Client: An arginine stands out on a loop at this site, near a hydrophobic patch. The target is an MBL fold metallo-hydrolase from Bacillales: MKIKWFGHSAFLLTSESGTRILIDPYHRFIRYRMPSIEPDIVAVTHNHFDHNKIEAATGEYLLVNEPKEYIREDVRISGFKTFHDKVNGEKRGPNILYRFQMDGLTICHCGDLGHLLSEEQVNEIGKVDILIIPVGGTSTINAMEAAQVMRQLKSTITIPMHYRTKALSVVGLIFSKVDKFLQISGQRTTEVETLDISKENLSEYAGVVTMLYE

The starting minibinder has 66 residues: GARLRAVPEDVYDEMMARNGRLHQKVQARRAANPGDPNADAQESREVEEVTAGLDALLLARLRALQ

Folding the sequences together gives this model.
């Protein structure tokens, strides 16, 4: 399978058979530019302007926006109810953590997760090969909390997202740089433009994978 | 401290509010004016204006902590 990052929390997962999952396409903001994509599936973790631009998707697709099970072609998607804060959604609302099962791999996209996982949540989510997780703090879990969630889920590969980048202008200073997460994780780091991954090469990329978004 | 943590969250909340209002306005205008050849350029200017305002807000809040 292939993983591509468009910045912020927007990802494209492409299966070996060519099934395309667009996750959290954003409305134009600051200097991020969301490309136009023709996906088979659009997954939305929560209804904020920076995660819910379904108009970036063209053609016919399955909209996934509820914490339930979906099966489409060679992909199984499980949505798990979480919150965008530490007060049960009272401040920032609900968030869906998605687990994607495709090409013999399990990929989790945490959305704008605001809290650590309970033991029950960890058990329900189960095995995670690739974890895509916010690390920027402020409106999500911070770098230390993200490292704890990485350990809770025992991911083989962790991809940080939702952190300070040049695309965020001066206001981006409200988020931590990815470097803080890299230091706290203490794991081997690899940088890629596109992650081409299978069960056979998963261990080659073990640790933290940072992605280019341009 | 607590004051420093409050500034990032307050600015984030303002970023969500201002961008939310902008995108509601842009969606309404696009619906009322389909096929407007200037729509992208106008949206670009409005996004840059909101961004500049948020940059200024952050800097002002940081100066107030001095």
């Amino acid at each position: 399978m292939k993983i591509k990052w468009f910045g912020h929390s927007a990802f494209l997962l492409t299966s070996e058979s060519g099934t395309r999952i667009l996750i959290d396409p954003y409305h134009r903001f600051i200097r991020y530019r969301m490309p136009s994509i023709e996906p088979d599936i659009v997954a939305v973790t929560h209804n904020h302007f920076d995660h819910n631009k379904i108009e970036a998707a063209t053609g016919e697709y399955l909209l996934v926006n509820e914490p339930k099970e979906y099966i489409r072609e060679d992909v199984r998607i499980s949505g798990f109810k979480t919150f965008h804060d530490k007060v049960n959604g009272e401040k920032r609302g609900p968030n869906i953590l998605y687990r994607f099962q495709m090409d013999g791999l399990t990929i989790c996209h945490c959305g704008d997760l605001g809290h650590l996982l309970s033991e029950e949540q960890v058990n329900e989510i189960g095995k995670v090969d690739i974890l895509i997780i916010p690390v920027g703090g402020t409106s999500t879990i911070n770098a230390m909390e993200a490292a704890q969630v990485m350990r809770q889920l025992k991911s083989t590969i962790t991809i940080p997202m939702h952190y300070r980048t040049k695309a965020l202008s001066v206001v981006g200073l409200i988020f931590s740089k990815v470097d803080k997460f890299l230091q706290i994780s203490g794991q081997r780091t690899t940088e890629v433009e596109t992650l081409d991954i299978s069960k056979e090469n998963l261990s080659e990329y073990a640790g933290v994978v940072t992605m280019l978004y341009e | 401290g607590a004051r420093l943590r409050a500034v990032p969250e307050d600015v984030y909340d303002e970023m969500m509010a201002r961008n939310g209002r902008l995108h509601q306005k842009v969606q309404a205008r696009r619906a009322a004016n389909p096929g407007d050849p200037n729509a992208d350029a106008q949206e670009s200017r409005e996004v840059e204006e909101v961004t500049a305002g948020l940059d200024a807000l952050l800097l002002a809040r940081l100066r107030a902590l001095q």

Consultant: That arginine is target R28, and the binder meets the site with two helices. Every structure and outcome here is a model's prediction, with nothing measured. Each variant is built on the best design so far, the reference.

Client: What do E to V at position 9 and E to Q at position 43 do to complex formation?

Consultant: They are predicted to leave it about the same, so the reference stays. On helix 1, valine loses the salt bridge to target K91 but still touches T138, suggesting that bridge is dispensable. Position 43, on helix 2, only grazes target R28 either way.

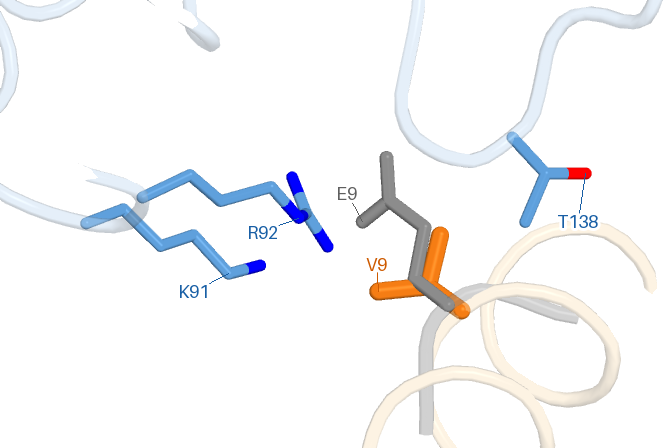
E to V at position 9 near target K91, R92 and T138, with the old side chain gray, the new orange and the target's residues blue. Only one of the repeated predictions is pictured each time, with dashes for its possible hydrogen bonds; the discussion ignores those that don't recur across predictions.

Client: Which binds more strongly, the reference or L to Q at position 54 with L to P at position 58?

Consultant: The reference, by a wide predicted margin. Binder L54 rests on target V171, and L58 on V170, V171, L173 and I174. Glutamine hardly reaches this hydrophobic patch, while proline loses steady contact and may also distort helix 2.

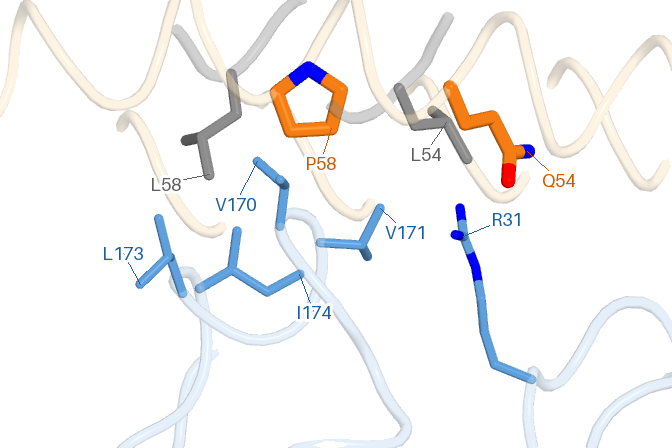
L to Q at position 54 and L to P at position 58, near target V170, V171, L173 and I174.

Client: Would I regret ordering P to F at position 8 with H to Y at position 23?

Consultant: No, predicted binding improves, and this becomes the reference. Both helix 1 positions keep their packing partners: target T138 and I174 for position 8, H27 and F49 for position 23. Tyrosine drops a hydrogen bond to the target's R28 backbone. Larger rings may fill the space better, but neither mutation can be credited alone.

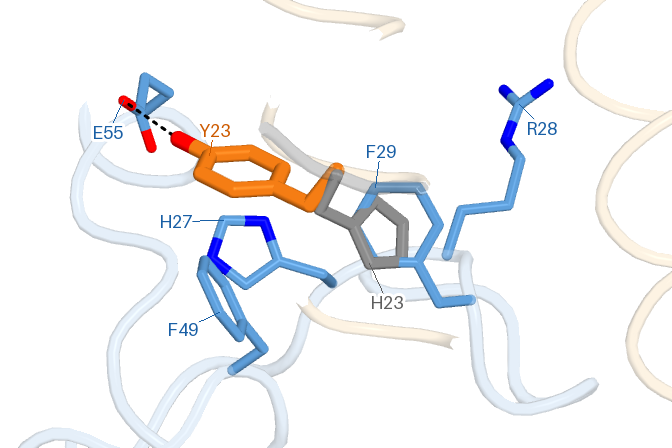
H to Y at position 23, near target H27, R28 and F49.

Client: With V to A at position 11 and Y to F at position 12, does it hold on as well?

Consultant: About as well, in the prediction, so the reference stands. Alanine largely withdraws from target I174, while phenylalanine loses target R92 but keeps S139, I174 and F175. New helix 1 contacts with target F29 and I30 may compensate.

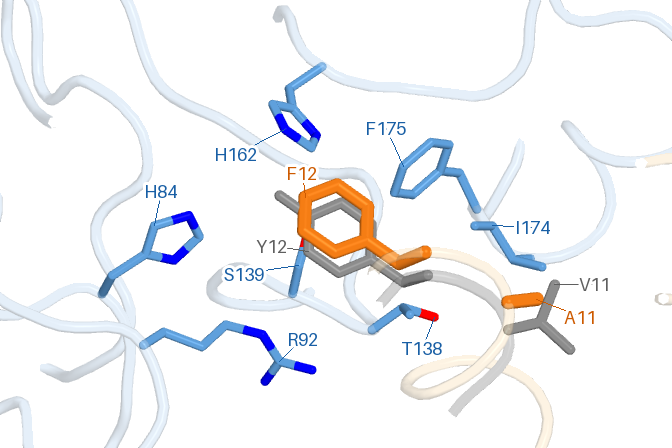
V to A at position 11 and Y to F at position 12, near target R92, S139, I174 and F175.

Client: Are A to R at position 6 and D to E at position 40 likely to reinforce the interaction?

Consultant: Yes, it is predicted to strengthen, and both carry forward. Position 6 makes no lasting contact either way. Binder D40 has none either, but E40 forms salt bridges with target R28 and R33. Glutamate's extra reach is a plausible explanation, though the mutations come together and binder M15 and M16 also gain packing.

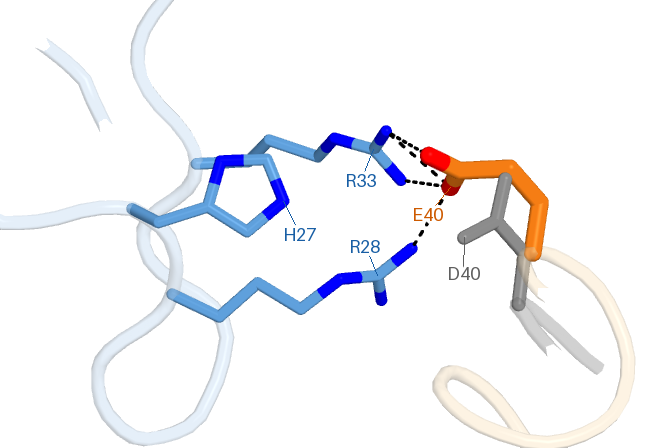
D to E at position 40, near target R28 and R33.

Client: How does complex formation respond to Q to K at position 27 and T to V at position 51?

Consultant: It is predicted to be essentially unaffected, so neither is kept. Lysine only brushes target E55, where glutamine packs, and forms no salt bridge despite the opposite charge. Valine keeps threonine's contact with target I30 and adds R31.

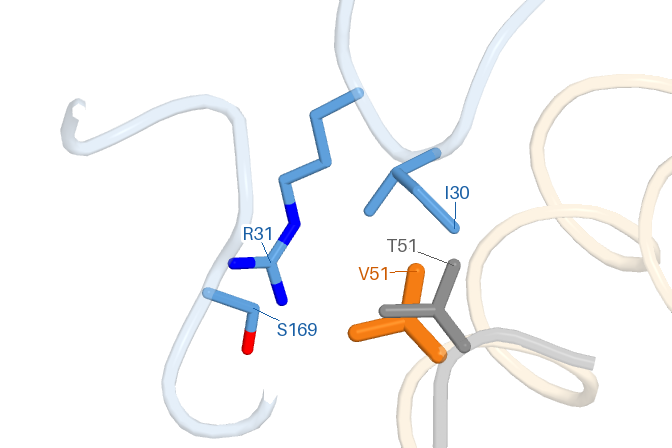
T to V at position 51, near target I30 and R31.

Client: Rank N to D at position 19 plus G to R at position 20 against the reference.

Consultant: They look equivalent in the model, and the reference stays. Aspartate keeps the contact with target F29 and adds a bridge to K53. Arginine, where glycine has no partner, bridges to target D50 and touches H51. These gains may be offset because binder E40 loses target R33 and binder R30 sits near the similarly charged target R28.

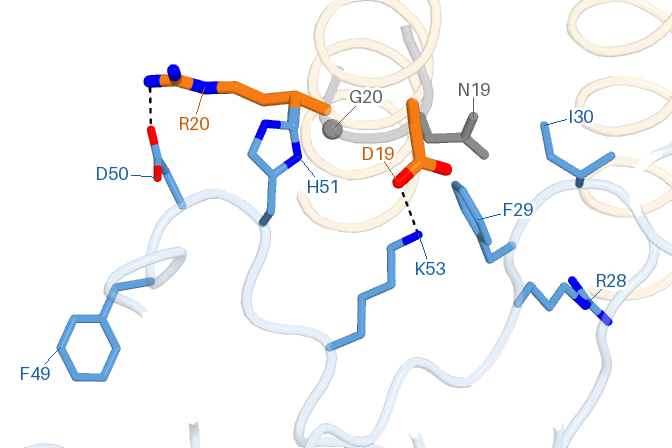
N to D at position 19 and G to R at position 20, near target F29, D50, H51 and K53.

Client: Is M to G at position 16 with E to D at position 43 an order I'd regret?

Consultant: Probably; predicted binding is far worse. In the reference, binder M16 lies against target F29, and binder E43 now bridges to target R28. The variant cannot be placed reliably, so its contacts are unknown. Glycine may cost packing and helix stability, and aspartate may fall short of the arginine.

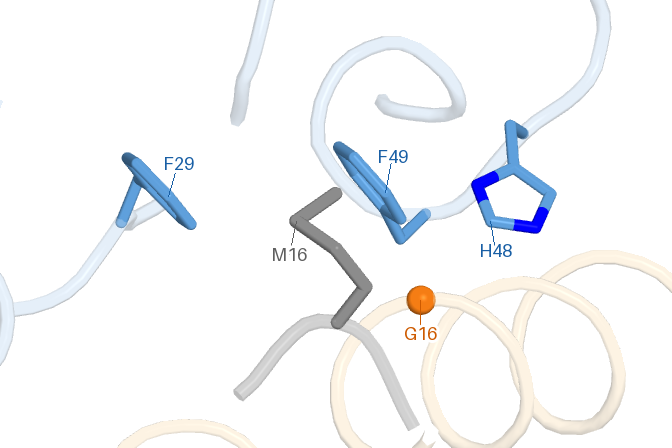
M to G at position 16, near target F29, H48 and F49.

Client: Does the grip survive F to W at position 8 and S to R at position 44?

Consultant: The variant is predicted to hold on less well. Tryptophan keeps the contacts with target T138 and I174. Arginine replaces serine's hydrogen bond to target R28 with a positive charge beside R28 and R33. Repulsion seems likely, though tryptophan's bulk could contribute.

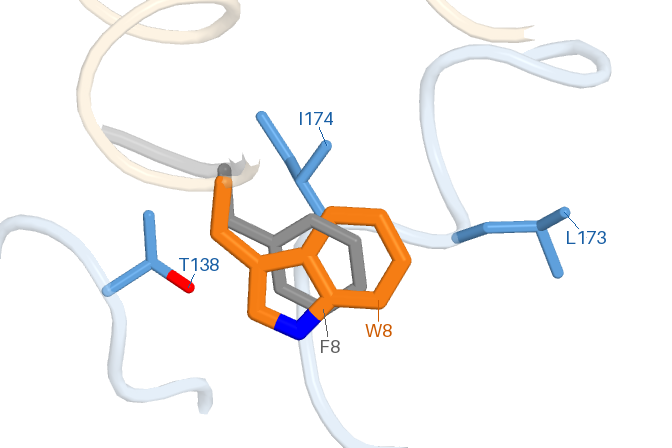
F to W at position 8, near target T138, L173 and I174.

Client: Would D to Q at position 55 and L to A at position 59 reinforce binding?

Consultant: No, they are expected to undermine it. Binder D55 hydrogen-bonds to target S169 and the backbone of V170 and V171, where a carboxylate can suit the exposed amides at a helix's start. Glutamine keeps the S169 bond but loses the backbone ones, and alanine gives up leucine's contact with target V170.

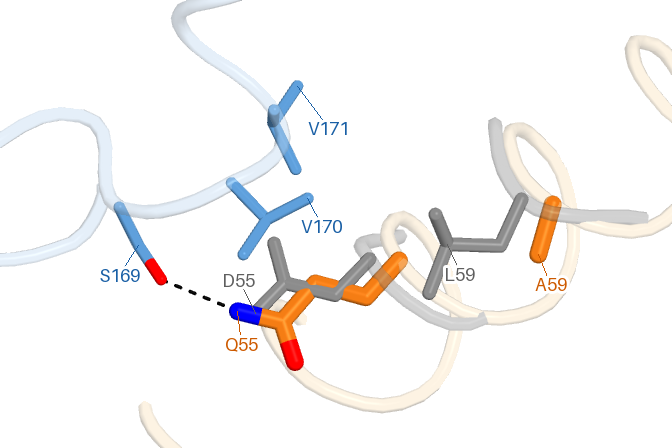
D to Q at position 55 and L to A at position 59, near target S169, V170 and V171.

Client: What is the forecast for E to Q at position 40 with E to W at position 43?

Consultant: Complex formation is predicted to be strongly disfavoured. The reference's glutamates both pair with target R28, and binder E40 also with target R33. No dependable arrangement emerges for the variant, so blaming the lost negative charges is an inference.

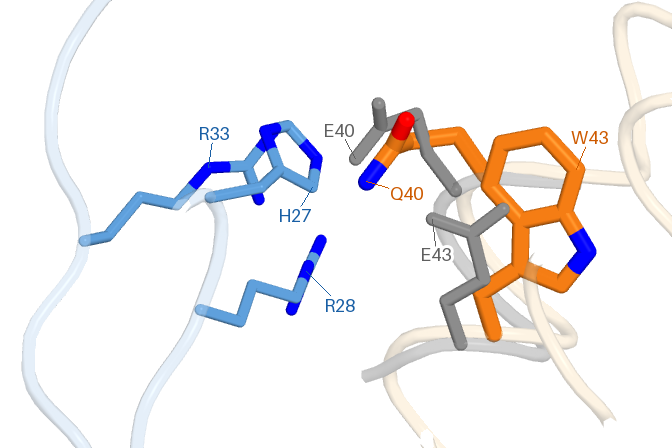
E to Q at position 40 and E to W at position 43, overlaid on the earlier design's pose near target R28 and R33.

Client: Which is stronger, the reference or F to V at position 8 with R to N at position 30?

Consultant: The reference is predicted to bind far more strongly. Valine still touches target T138 and I174 but offers less surface, and asparagine loses arginine's hydrogen bond to target H27. Binder M15 also leaves target I30 and V171. Either mutation could be responsible.

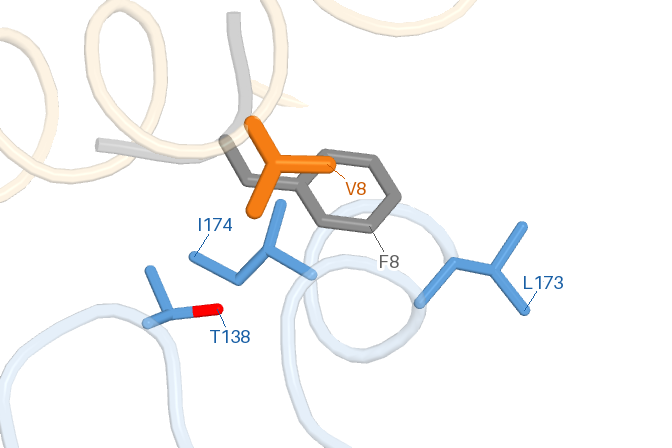
F to V at position 8, near target T138, L173 and I174.

Client: Would I regret E to L at position 40 with L to Y at position 59?

Consultant: Probably; modelled binding gets worse. Tyrosine preserves the contact with target V170, but leucine at position 40 merely skims target R28 and cannot bridge to it or R33. That again suggests the charge matters.

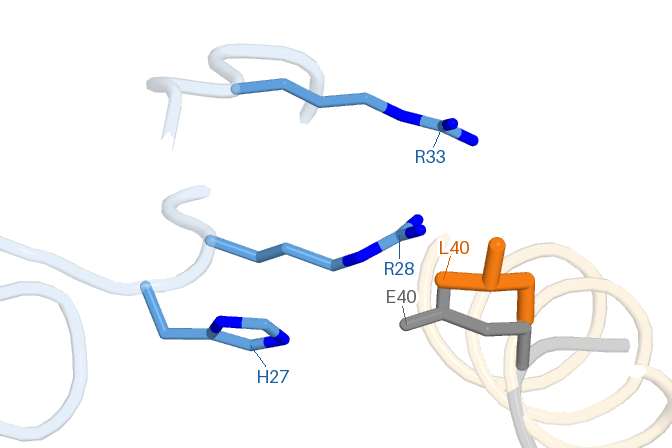
E to L at position 40, near target R28 and R33.

Client: Does it hold as well with Y to F at position 23 and E to D at position 43?

Consultant: No, its predicted hold is far weaker. In the current reference, binder Y23 hydrogen-bonds to the backbone of target K53. Phenylalanine lacks the hydroxyl and meets target P25 instead, with the binder shifted. Aspartate loses the bridge to target R28. Both variants carrying D43 fare badly, but neither isolates it.

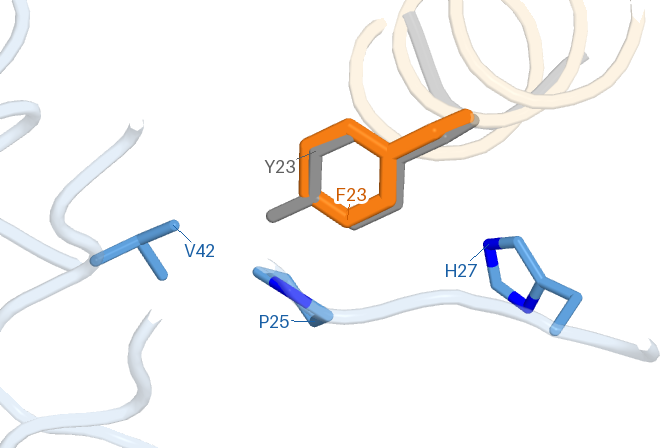
Y to F at position 23 near target P25, H27 and V42, with the old binder overlaid on the new pose.

Client: Is the interaction likely to be reinforced by Y to L at position 12 and D to Y at position 55?

Consultant: No, it is predicted to be severely undermined. Leucine keeps target S139, I174 and F175 but loses R92, as the tolerated phenylalanine does, so that loss alone seems insufficient. Tyrosine at position 55 still touches target V170 but forfeits aspartate's hydrogen bonds. Those may matter, as may the missing ring at position 12.

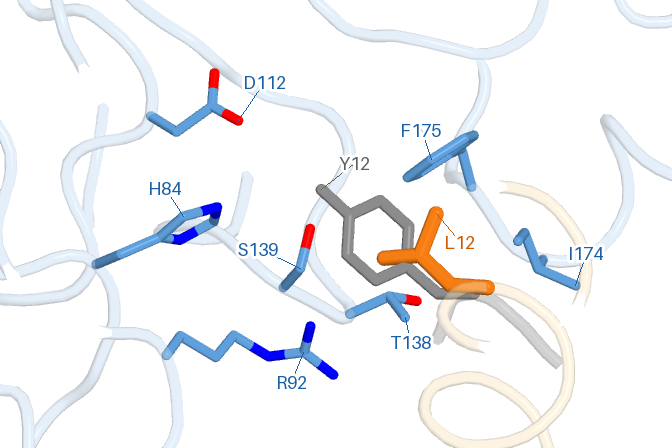
Y to L at position 12, near target R92, S139, I174 and F175.

Client: Which design comes out best overall?

Consultant: The one with A to R at position 6, P to F at position 8, H to Y at position 23 and D to E at position 40. It has a confidently modelled interface and is predicted to bind far better than the start: GARLRRVFEDVYDEMMARNGRLYQKVQARRAANPGDPNAEAQESREVEEVTAGLDALLLARLRALQ

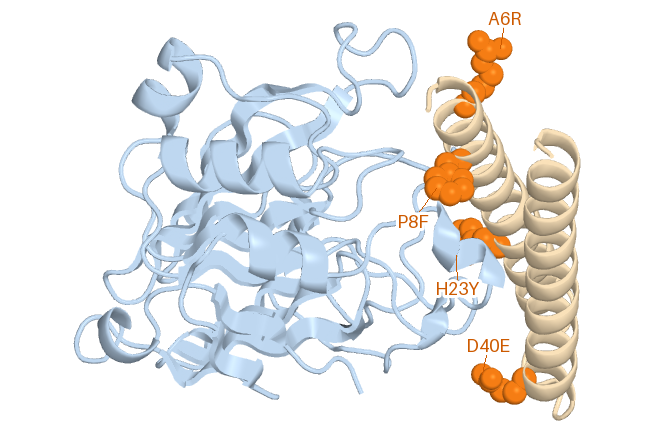
The final complex, with the target pale blue, the binder pale orange and side chains that differ from the start as orange spheres.

Client: So what does this target want from a binder?

Consultant: The predictions favour glutamates at binder positions 40 and 43, facing the target's R28 and R33 loop, with a small hydrogen-bonding residue at 44. They favour aspartate at 55 for the target's V170 and V171 backbone, and leucines at 54 and 58 for the adjoining hydrophobic patch. On helix 1, they favour phenylalanine at 8, an aromatic ring at 12, methionine packing at 15 and 16, and hydrogen bonds from Y23 and R30.

Because the mutations come in pairs, these individual preferences are inferred. The predictions argue against positive charge at 44, proline or glycine replacing helical packing residues, and shortening or neutralising the acids that face the arginines. Extra salt bridges elsewhere do not by themselves promise a gain.